Nanobody variants against an Actinomycetota acyl carrier protein

The nanobody covered a mostly helical surface of an acyl carrier protein from Actinomycetota, where exposed isoleucine, leucine and valine side chains lay among acidic residues and adjoining loops. All structures and binding outcomes here were predicted by computation, and none was measured in an assay.

Target sequence: MSQVDRNVVVDVVRNQLADILEIDPSSINEGHSFADDLGADSIALIELVDCLEQEFSQTLPDFQFDDDDLVNLRTVADAVDYIVRAHG

Starting nanobody: EVQLVESGGGLVQPGGSLTLSCAASGFDFTFDVMAWYRQAPGKKRELVAGINLDGNARYADSVKGRFTISRDNAKNSVYLQMNSLRAEDTAVYYCAAVIILVPGGLGHRFYWGQGTLVTVSS

Modelled complex:
Amino acid sequence: MSQVDRNVVVDVVRNQLADILEIDPSSINEGHSFADDLGADSIALIELVDCLEQEFSQTLPDFQFDDDDLVNLRTVADAVDYIVRAHG
Amino acid sequence: EVQLVESGGGLVQPGGSLTLSCAASGFDFTFDVMAWYRQAPGKKRELVAGINLDGNARYADSVKGRFTISRDNAKNSVYLQMNSLRAEDTAVYYCAAVIILVPGGLGHRFYWGQGTLVTVSS
């Protein structure tokens, strides 16, 4: 069973992103875009992707973001929704 | 086929220096990000340093001031100068080259090298 709790996914994404950007996780909302709202640069984004792929590969083997169907993952909610859909 | 070939790893004493090099071939584009990752036994791999096309670099806190990343876009090559090496820097170091499919988003493609071992022993 590869189902995940959406609230757990939100917390993981927020905490990983907050660590990378060196900001308070409570300041991150699901509607925030990585670049426009949170100021993530290309290096921060690749670090985030790698961190999330390693984290969620524990619950879904070979999880990764590089599917062409998912090229529009620009916000925290986009990432969360993608991860939840991949698991369930 | 994209191939990344690392070199420069080896055994070094604490306080010593090494230069890692990585050349990418089999690709006609300049990569958006080139980076060095490392993985110590039993640990998650971690970003050590990354550098974008503009030459802006980001470093892991544990290596700031000791490591310097640089790239040669004409050769699709990336380098890591490692100074003041410590035992905790012991790891397999991986070269990564990244194409960003969606600027500002998570859509991207990583290409990885096979890794080069750096051992820092007292």
């Amino acid at each position: 069973m590869s189902q995940v709790d959406r609230n757990v996914v939100v917390d993981v994404v927020r905490n990983q992103l907050a660590d990378i950007l060196e900001i308070d996780p409570s300041s991150i909302n699901e509607g925030h875009s990585f670049a426009d709202d949170l100021g993530a640069d290309s290096i921060a984004l690749i670090e985030l992707v790698d961190c999330l792929e390693q984290e969620f590969s524990q619950t879904l083997p070979d999880f990764q973001f590089d599917d062409d169907d998912l090229v529009n993952l620009r916000t925290v909610a986009d990432a969360v929704d993608y991860i939840v859909r991949a698991h369930g | 086929e994209v191939q990344l070939v690392e070199s420069g790893g080896g055994l070094v004493q604490p306080g010593g220096s090494l230069t890692l090099s990585c050349a990418a071939s089999g690709f006609d584009f300049t990569f958006d990000v080139m980076a060095w990752y490392r993985q110590a036994p039993g640990k998650k791999r971690e970003l050590v340093a990354g550098i974008n096309l503009d030459g802006n670099a980001r470093y892991a806190d544990s290596v700031k001031g000791r490591f310097t990343i640089s790239r040669d876009n004409a050769k699709n090559s990336v380098y890591l100068q490692m100074n003041s090496l410590r035992a905790e820097d012991t790891a397999v170091y991986y070269c990564a080259a990244v194409i960003i499919l969606v600027p500002g988003g998570l859509g991207h493609r990583f290409y990885w090298g096979q890794g080069t071992l750096v051992t820092v022993s007292s």

Numbering runs sequentially along each chain and follows no antibody scheme. At the start, the binder's three variable loops, CDR1 to CDR3, met largely nonpolar target residues, while its framework faced the target's Glu47, Asp50 and Glu55. Each candidate carried one binder mutation and was compared with the current lead, the best design up to that point.

Candidate 1. Val33 to Asn, in CDR1, was predicted to be harmful. Valine had rested against the target's Ile43 and Ile46, whereas the mutant could not be placed reliably. A polar amide probably suited this greasy patch poorly, although there were no dependable new contacts to inspect.

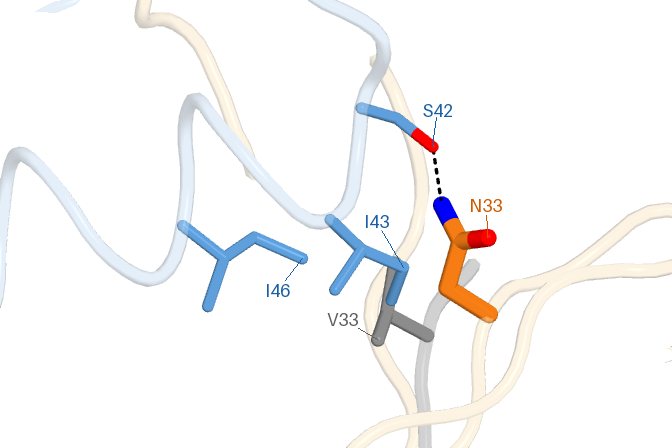
Val33 to Asn beside target Ser42, Ile43 and Ile46, with the old side chain gray, the new one orange and target residues blue. Throughout, dashed lines are the polar contacts of just the one model drawn; some don't hold up in repeat predictions, and the text doesn't count them.

Candidate 2. Leu106 to Ala, in CDR3, left the score about level. Alanine gave up packing against the target's Phe34, Val49, Phe65 and Leu73 but kept a backbone hydrogen bond to Leu73. A new backbone bond between binder Gly107 and target Leu70 may have offset the loss.

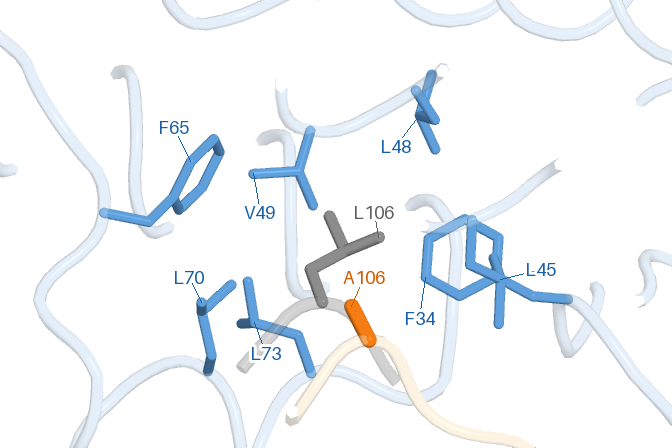
Leu106 to Ala among target residues including Phe34, Val49, Phe65 and Leu73.

Candidate 3. Val98 to Pro, in CDR3, was inferior by the score. Both residues touched target Ile46, but the binder's Lys44 and Arg45 lost their salt bridges to target Glu55 and Asp50. Proline restricts the backbone and lacks an amide hydrogen, so it may have altered how the framework sat.

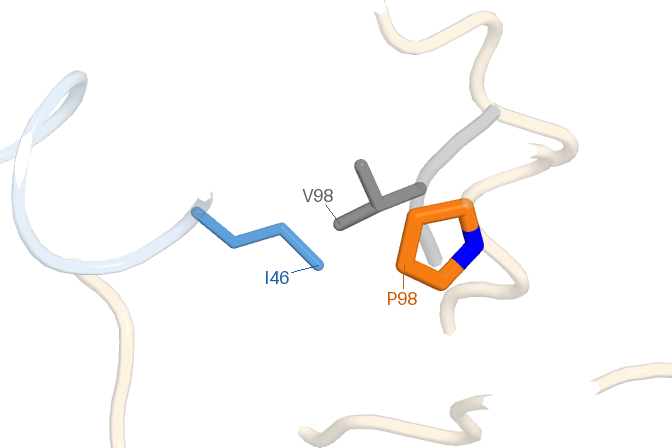
Val98 to Pro next to target Ile46.

Candidate 4. In CDR2, Arg58 to Trp was predicted to be harmless. Tryptophan kept the contact with target Ile43 and exchanged a salt bridge to Asp41 for packing and a hydrogen bond with Glu47. The trade seemed roughly even, although two framework salt bridges also disappeared.

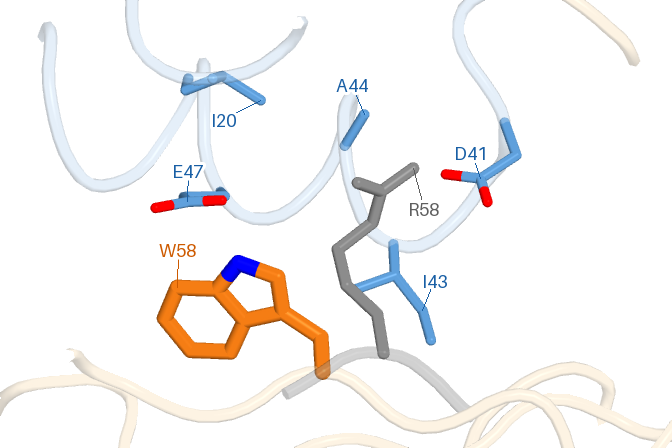
Arg58 to Trp with target Asp41, Ile43 and Glu47.

Candidate 5. Ile100 to Phe, in CDR3, scored much like the current lead. Isoleucine had met only target Ser42, and the larger ring also reached Leu45 and Ile46. Framework links to target Gln54 and Glu55 were lost, perhaps cancelling the added nonpolar contact.

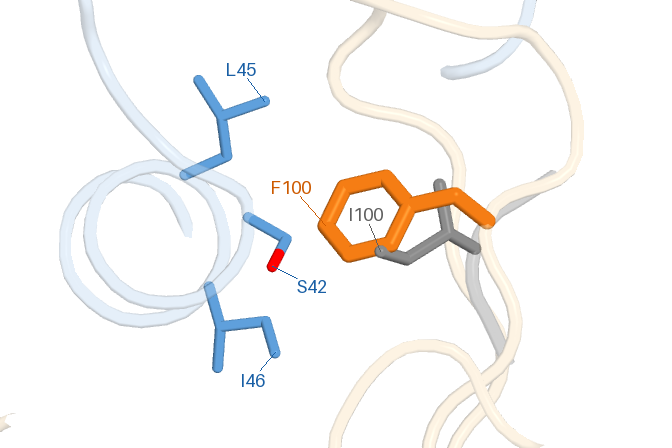
Ile100 to Phe near target Ser42, Leu45 and Ile46.

Candidate 6. Gly50 to Asp, in CDR2, came out inferior by the score. Glycine had only grazed target Ile43, while aspartate pressed against it. Taking a carboxylate out of water to lie against a hydrocarbon is costly, which plausibly explained the decline.

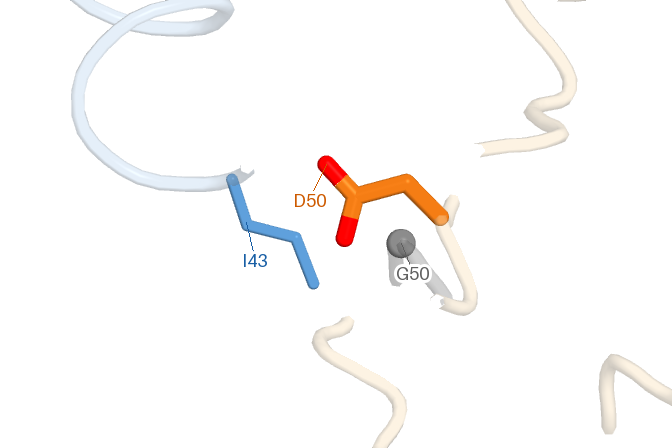
Gly50 to Asp beside target Ile43.

Candidate 7. The CDR3 mutation Gly104 to Arg was predicted to be neutral. Where glycine had skimmed the surface, arginine lay against target Ala35 and formed a salt bridge with Asp36. Such pairs often yield little at a surface, because water competes for both charges.

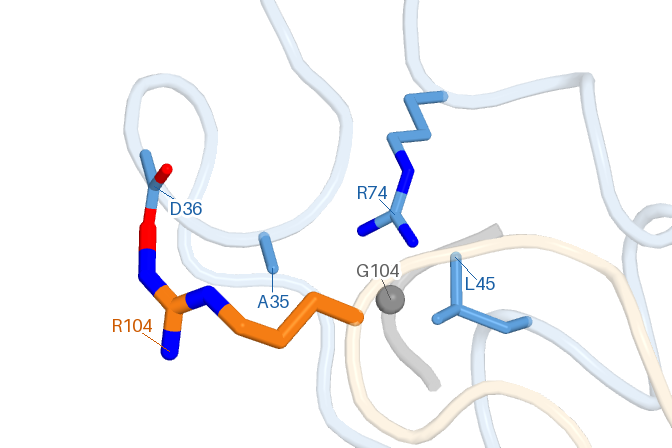
Gly104 to Arg with target Ala35, Asp36, Leu45 and Arg74.

Candidate 8. Arg109 to Asp, in CDR3, made no clear difference to the score. Neither side chain held a lasting contact with the target, which probably explained why a charge reversal was tolerated even against this acidic protein.

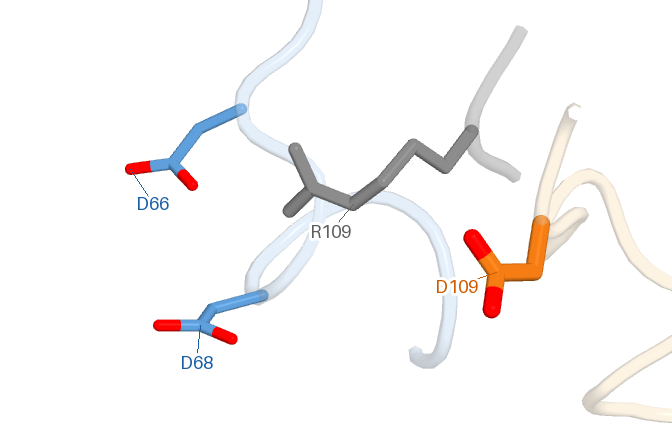
Arg109 to Asp with target Asp66 and Asp68.

Candidate 9. Changing Pro103 to Tyr in CDR3 was predicted to be harmless. Proline had brushed target Arg74, and tyrosine brushed Ser42 instead. The aromatic ring apparently found nowhere to settle, and the other contacts were unchanged.

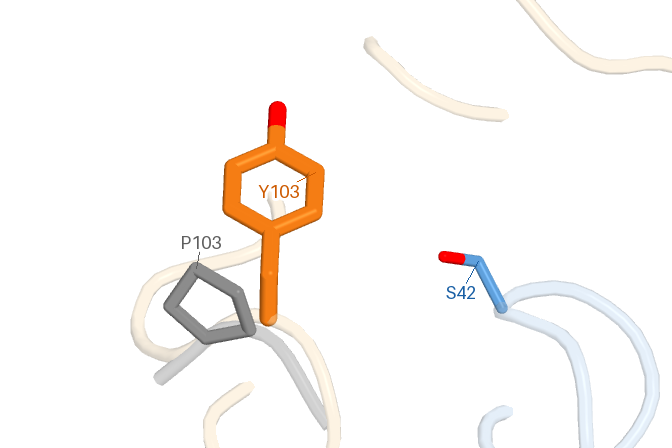
Pro103 to Tyr near target Ser42.

Candidate 10. Asn52 to Asp, in CDR2, was superior by the score, and this design became the current lead. Both the amide and the similarly sized carboxylate made only glancing contact with target Ser42 and Ile43. Binder Ile100 and Val102 lost their packing against target Ser42 and Val71, respectively, so the contacts did not explain the gain.

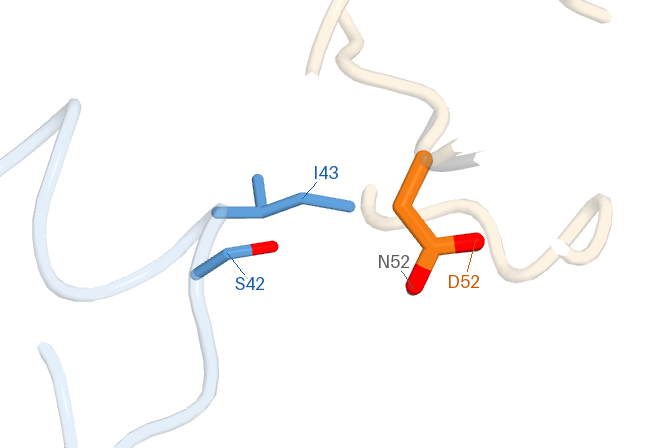
Asn52 to Asp beside target Ser42 and Ile43.

Candidate 11. Val33 to Tyr, in CDR1, was predicted to be very harmful. Tyrosine retained valine's contacts with target Ile43 and Ile46 but lost Ser42, and binder Tyr37 came away from target Asp50. Taken with the asparagine result, this suggested that the site needed a side chain both compact and nonpolar.

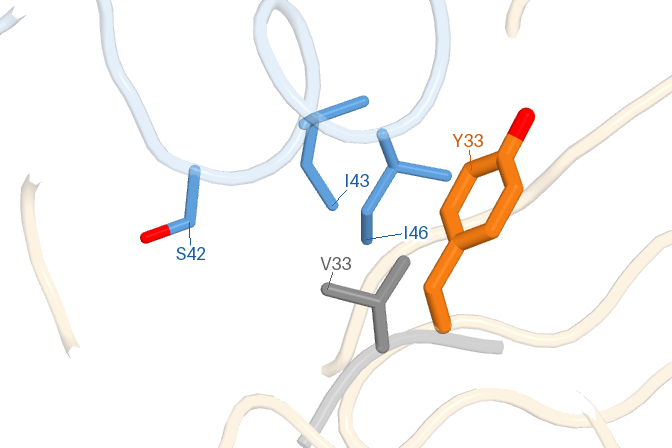
Val33 to Tyr with target Ser42, Ile43 and Ile46.

Candidate 12. With Val102 to Leu, in CDR3, the score stayed about the same. Valine had leaned on target Arg74, and leucine extended to Asn72 and Leu73 as well. Covering more of this target loop seemed to add little.

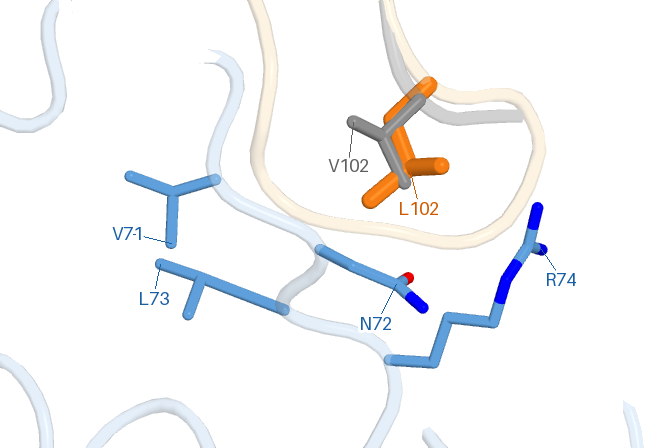
Val102 to Leu alongside target Val71, Asn72, Leu73 and Arg74.

Candidate 13. Gly105 to Thr, in CDR3, was predicted to be helpful and joined Asp52 in the current lead. Glycine had scarcely touched the target, whereas threonine packed against its Val71 and Arg74. Binder Leu101 and Val102 also gained contact with Val71, though some packing elsewhere was lost. The small branched side chain may have filled a gap and steadied the loop.

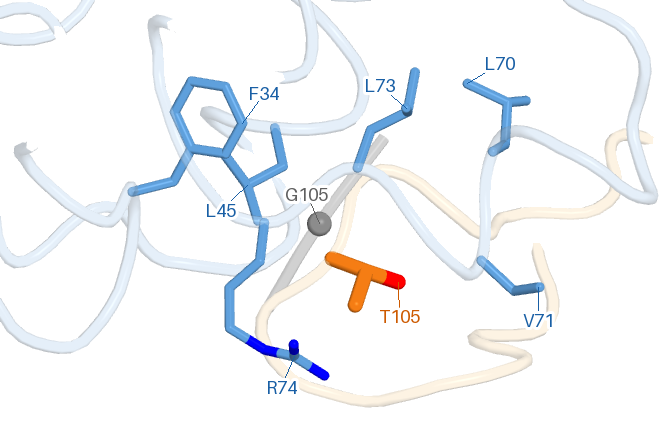
Gly105 to Thr among target residues including Val71, Leu73 and Arg74.

Candidate 14. Val102 to Arg, in CDR3, was neither superior nor inferior by the score. Arginine still lay against target Val71 and added hydrogen bonds to its backbone and to Asn72. The cost of immobilizing a long, flexible side chain may have absorbed any benefit.

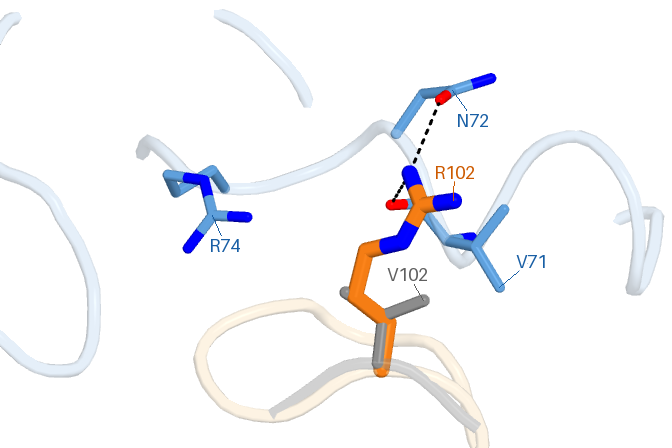
Val102 to Arg with target Val71, Asn72 and Arg74.

Candidate 15. Asn56 to Trp, in CDR2, was predicted to be harmless. A faint touch on target Ile43 became packing against Asp41 and Ile43, while binder Leu106 lost a backbone hydrogen bond that the current lead made to target Leu70. There was apparently room for bulk here, but no net reward.

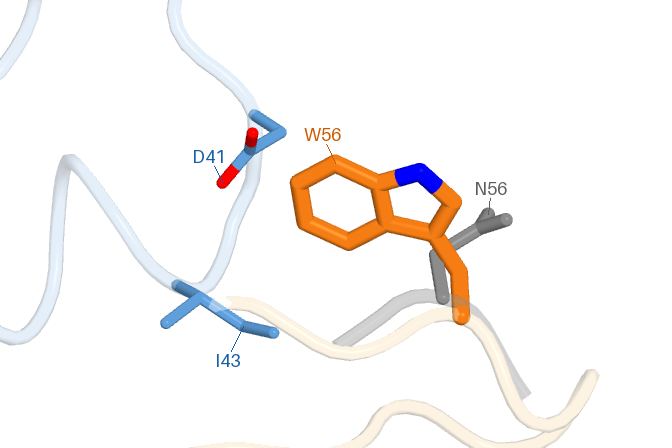
Asn56 to Trp near target Asp41 and Ile43.

Candidate 16. Gly107 to Leu, in CDR3, was far inferior by the score. Leucine touched target Asp67, Leu70 and Val71, but binder positions 106 and 107 both lost their backbone hydrogen bonds to Leu70. Glycine probably allowed a close approach of the two backbones that side-chain packing could not replace.

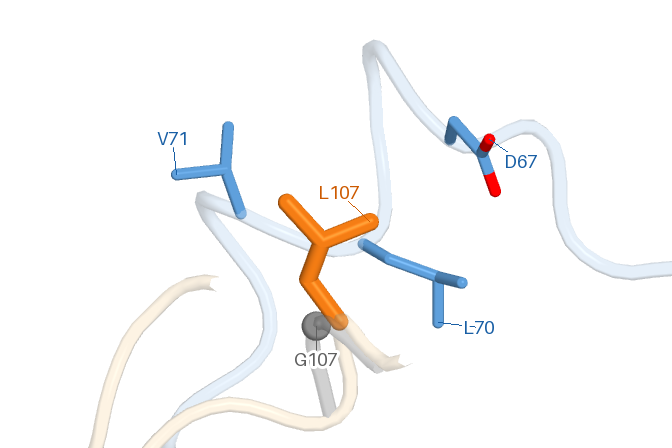
Gly107 to Leu beside target Asp67, Leu70 and Val71.

Candidate 17. The prediction for Leu106 to Val, in CDR3, was strongly harmful. Valine still met target Phe34, Leu45, Val49, Leu70 and Leu73 but lost the backbone bond to Leu70. That loss had been tolerated in candidate 15, and alanine had been tolerated here in the starting design, so neither the bond nor size alone explained the result. Branching next to the backbone may have strained the loop, which now carried Thr105.

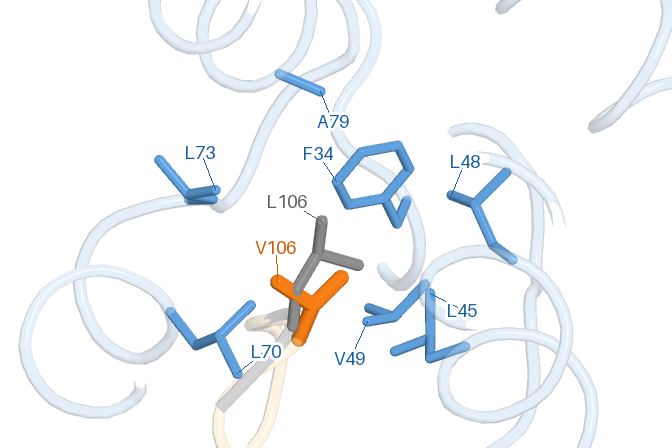
Leu106 to Val among target residues including Phe34, Leu45, Val49, Leu70 and Leu73.

Candidate 18. Val102 to Met, in CDR3, left the score essentially unchanged. Methionine rested on target Val71 just as valine had. Together with leucine and arginine, it pointed to a position with little preference among the side chains tried.

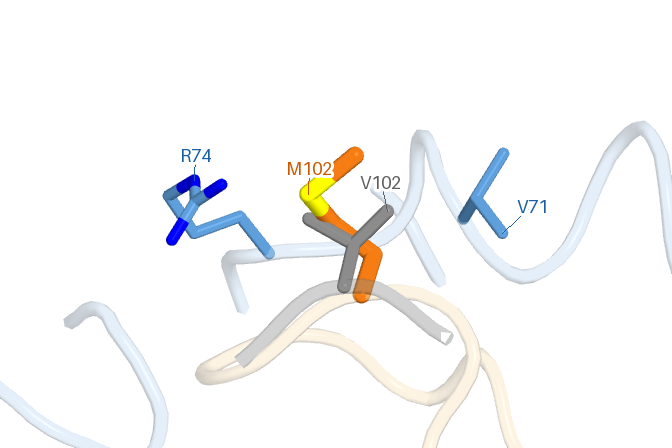
Val102 to Met with target Val71 and Arg74.

Candidate 19. Phe110 to Asn, in CDR3, was superior by the score and was carried into the current lead. Phenylalanine had packed against target Ile46, while asparagine made no persistent contact. Binder Tyr37 and His108, however, regained contact with target Asp50 and Val49, respectively. Removing the ring may have let these residues settle closer.

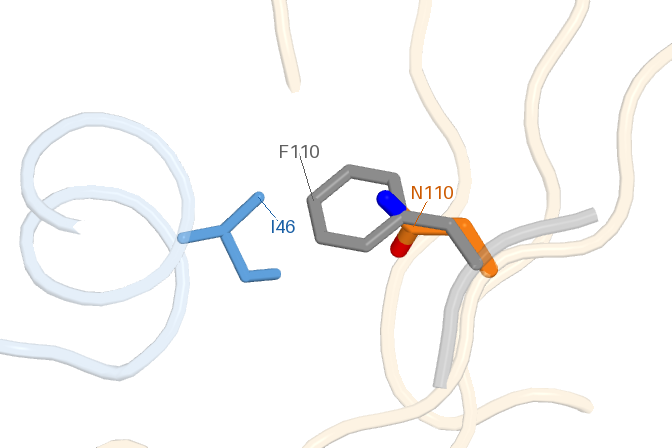
Phe110 to Asn near target Ile46.

The best design overall was candidate 19, which combined Asn52 to Asp, Gly105 to Thr and Phe110 to Asn. It was far superior to the start by the score, and its interface was predicted with confidence.

Final nanobody: EVQLVESGGGLVQPGGSLTLSCAASGFDFTFDVMAWYRQAPGKKRELVAGIDLDGNARYADSVKGRFTISRDNAKNSVYLQMNSLRAEDTAVYYCAAVIILVPGTLGHRNYWGQGTLVTVSS

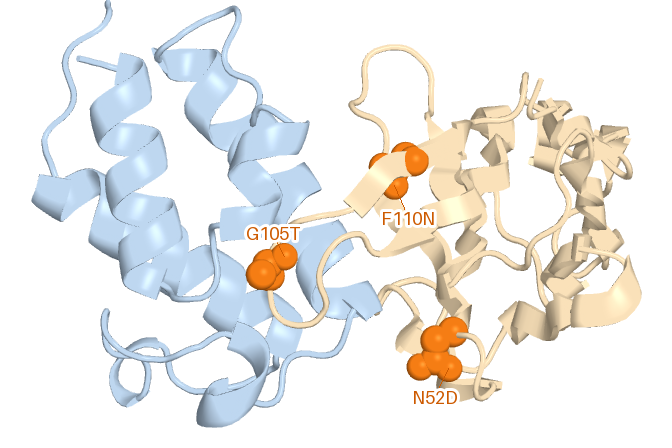
The whole final complex, with the target pale blue, the binder pale orange and side chains that differ from the start as orange spheres.

Against this target, the predictions favored a binder that covered two nonpolar patches. Binder Val33, Val98 and His108 covered the patch around target Ile43 and Ile46, while binder Leu106 sat among target Phe34, Leu45, Val49, Leu70 and Leu73. Beside it, a small branched residue at 105 met target Val71 and Arg74, and the backbones of Leu106 and Gly107 bonded to target Leu70. Polar contacts completed the interface, with binder Tyr37, Arg58, Lys64 and Arg109 meeting target Asp50, Asp41, Glu22 and Asp67, respectively.

The predictions also favored aspartate at binder position 52 and asparagine at 110, although neither made firm contact. They disfavored a polar or bulky residue at 33, aspartate at 50, proline at 98, valine at 106 and leucine in place of Gly107. Larger side chains at 56, 100, 102, 103 and 104 were tolerated but brought no clear gain in predicted binding.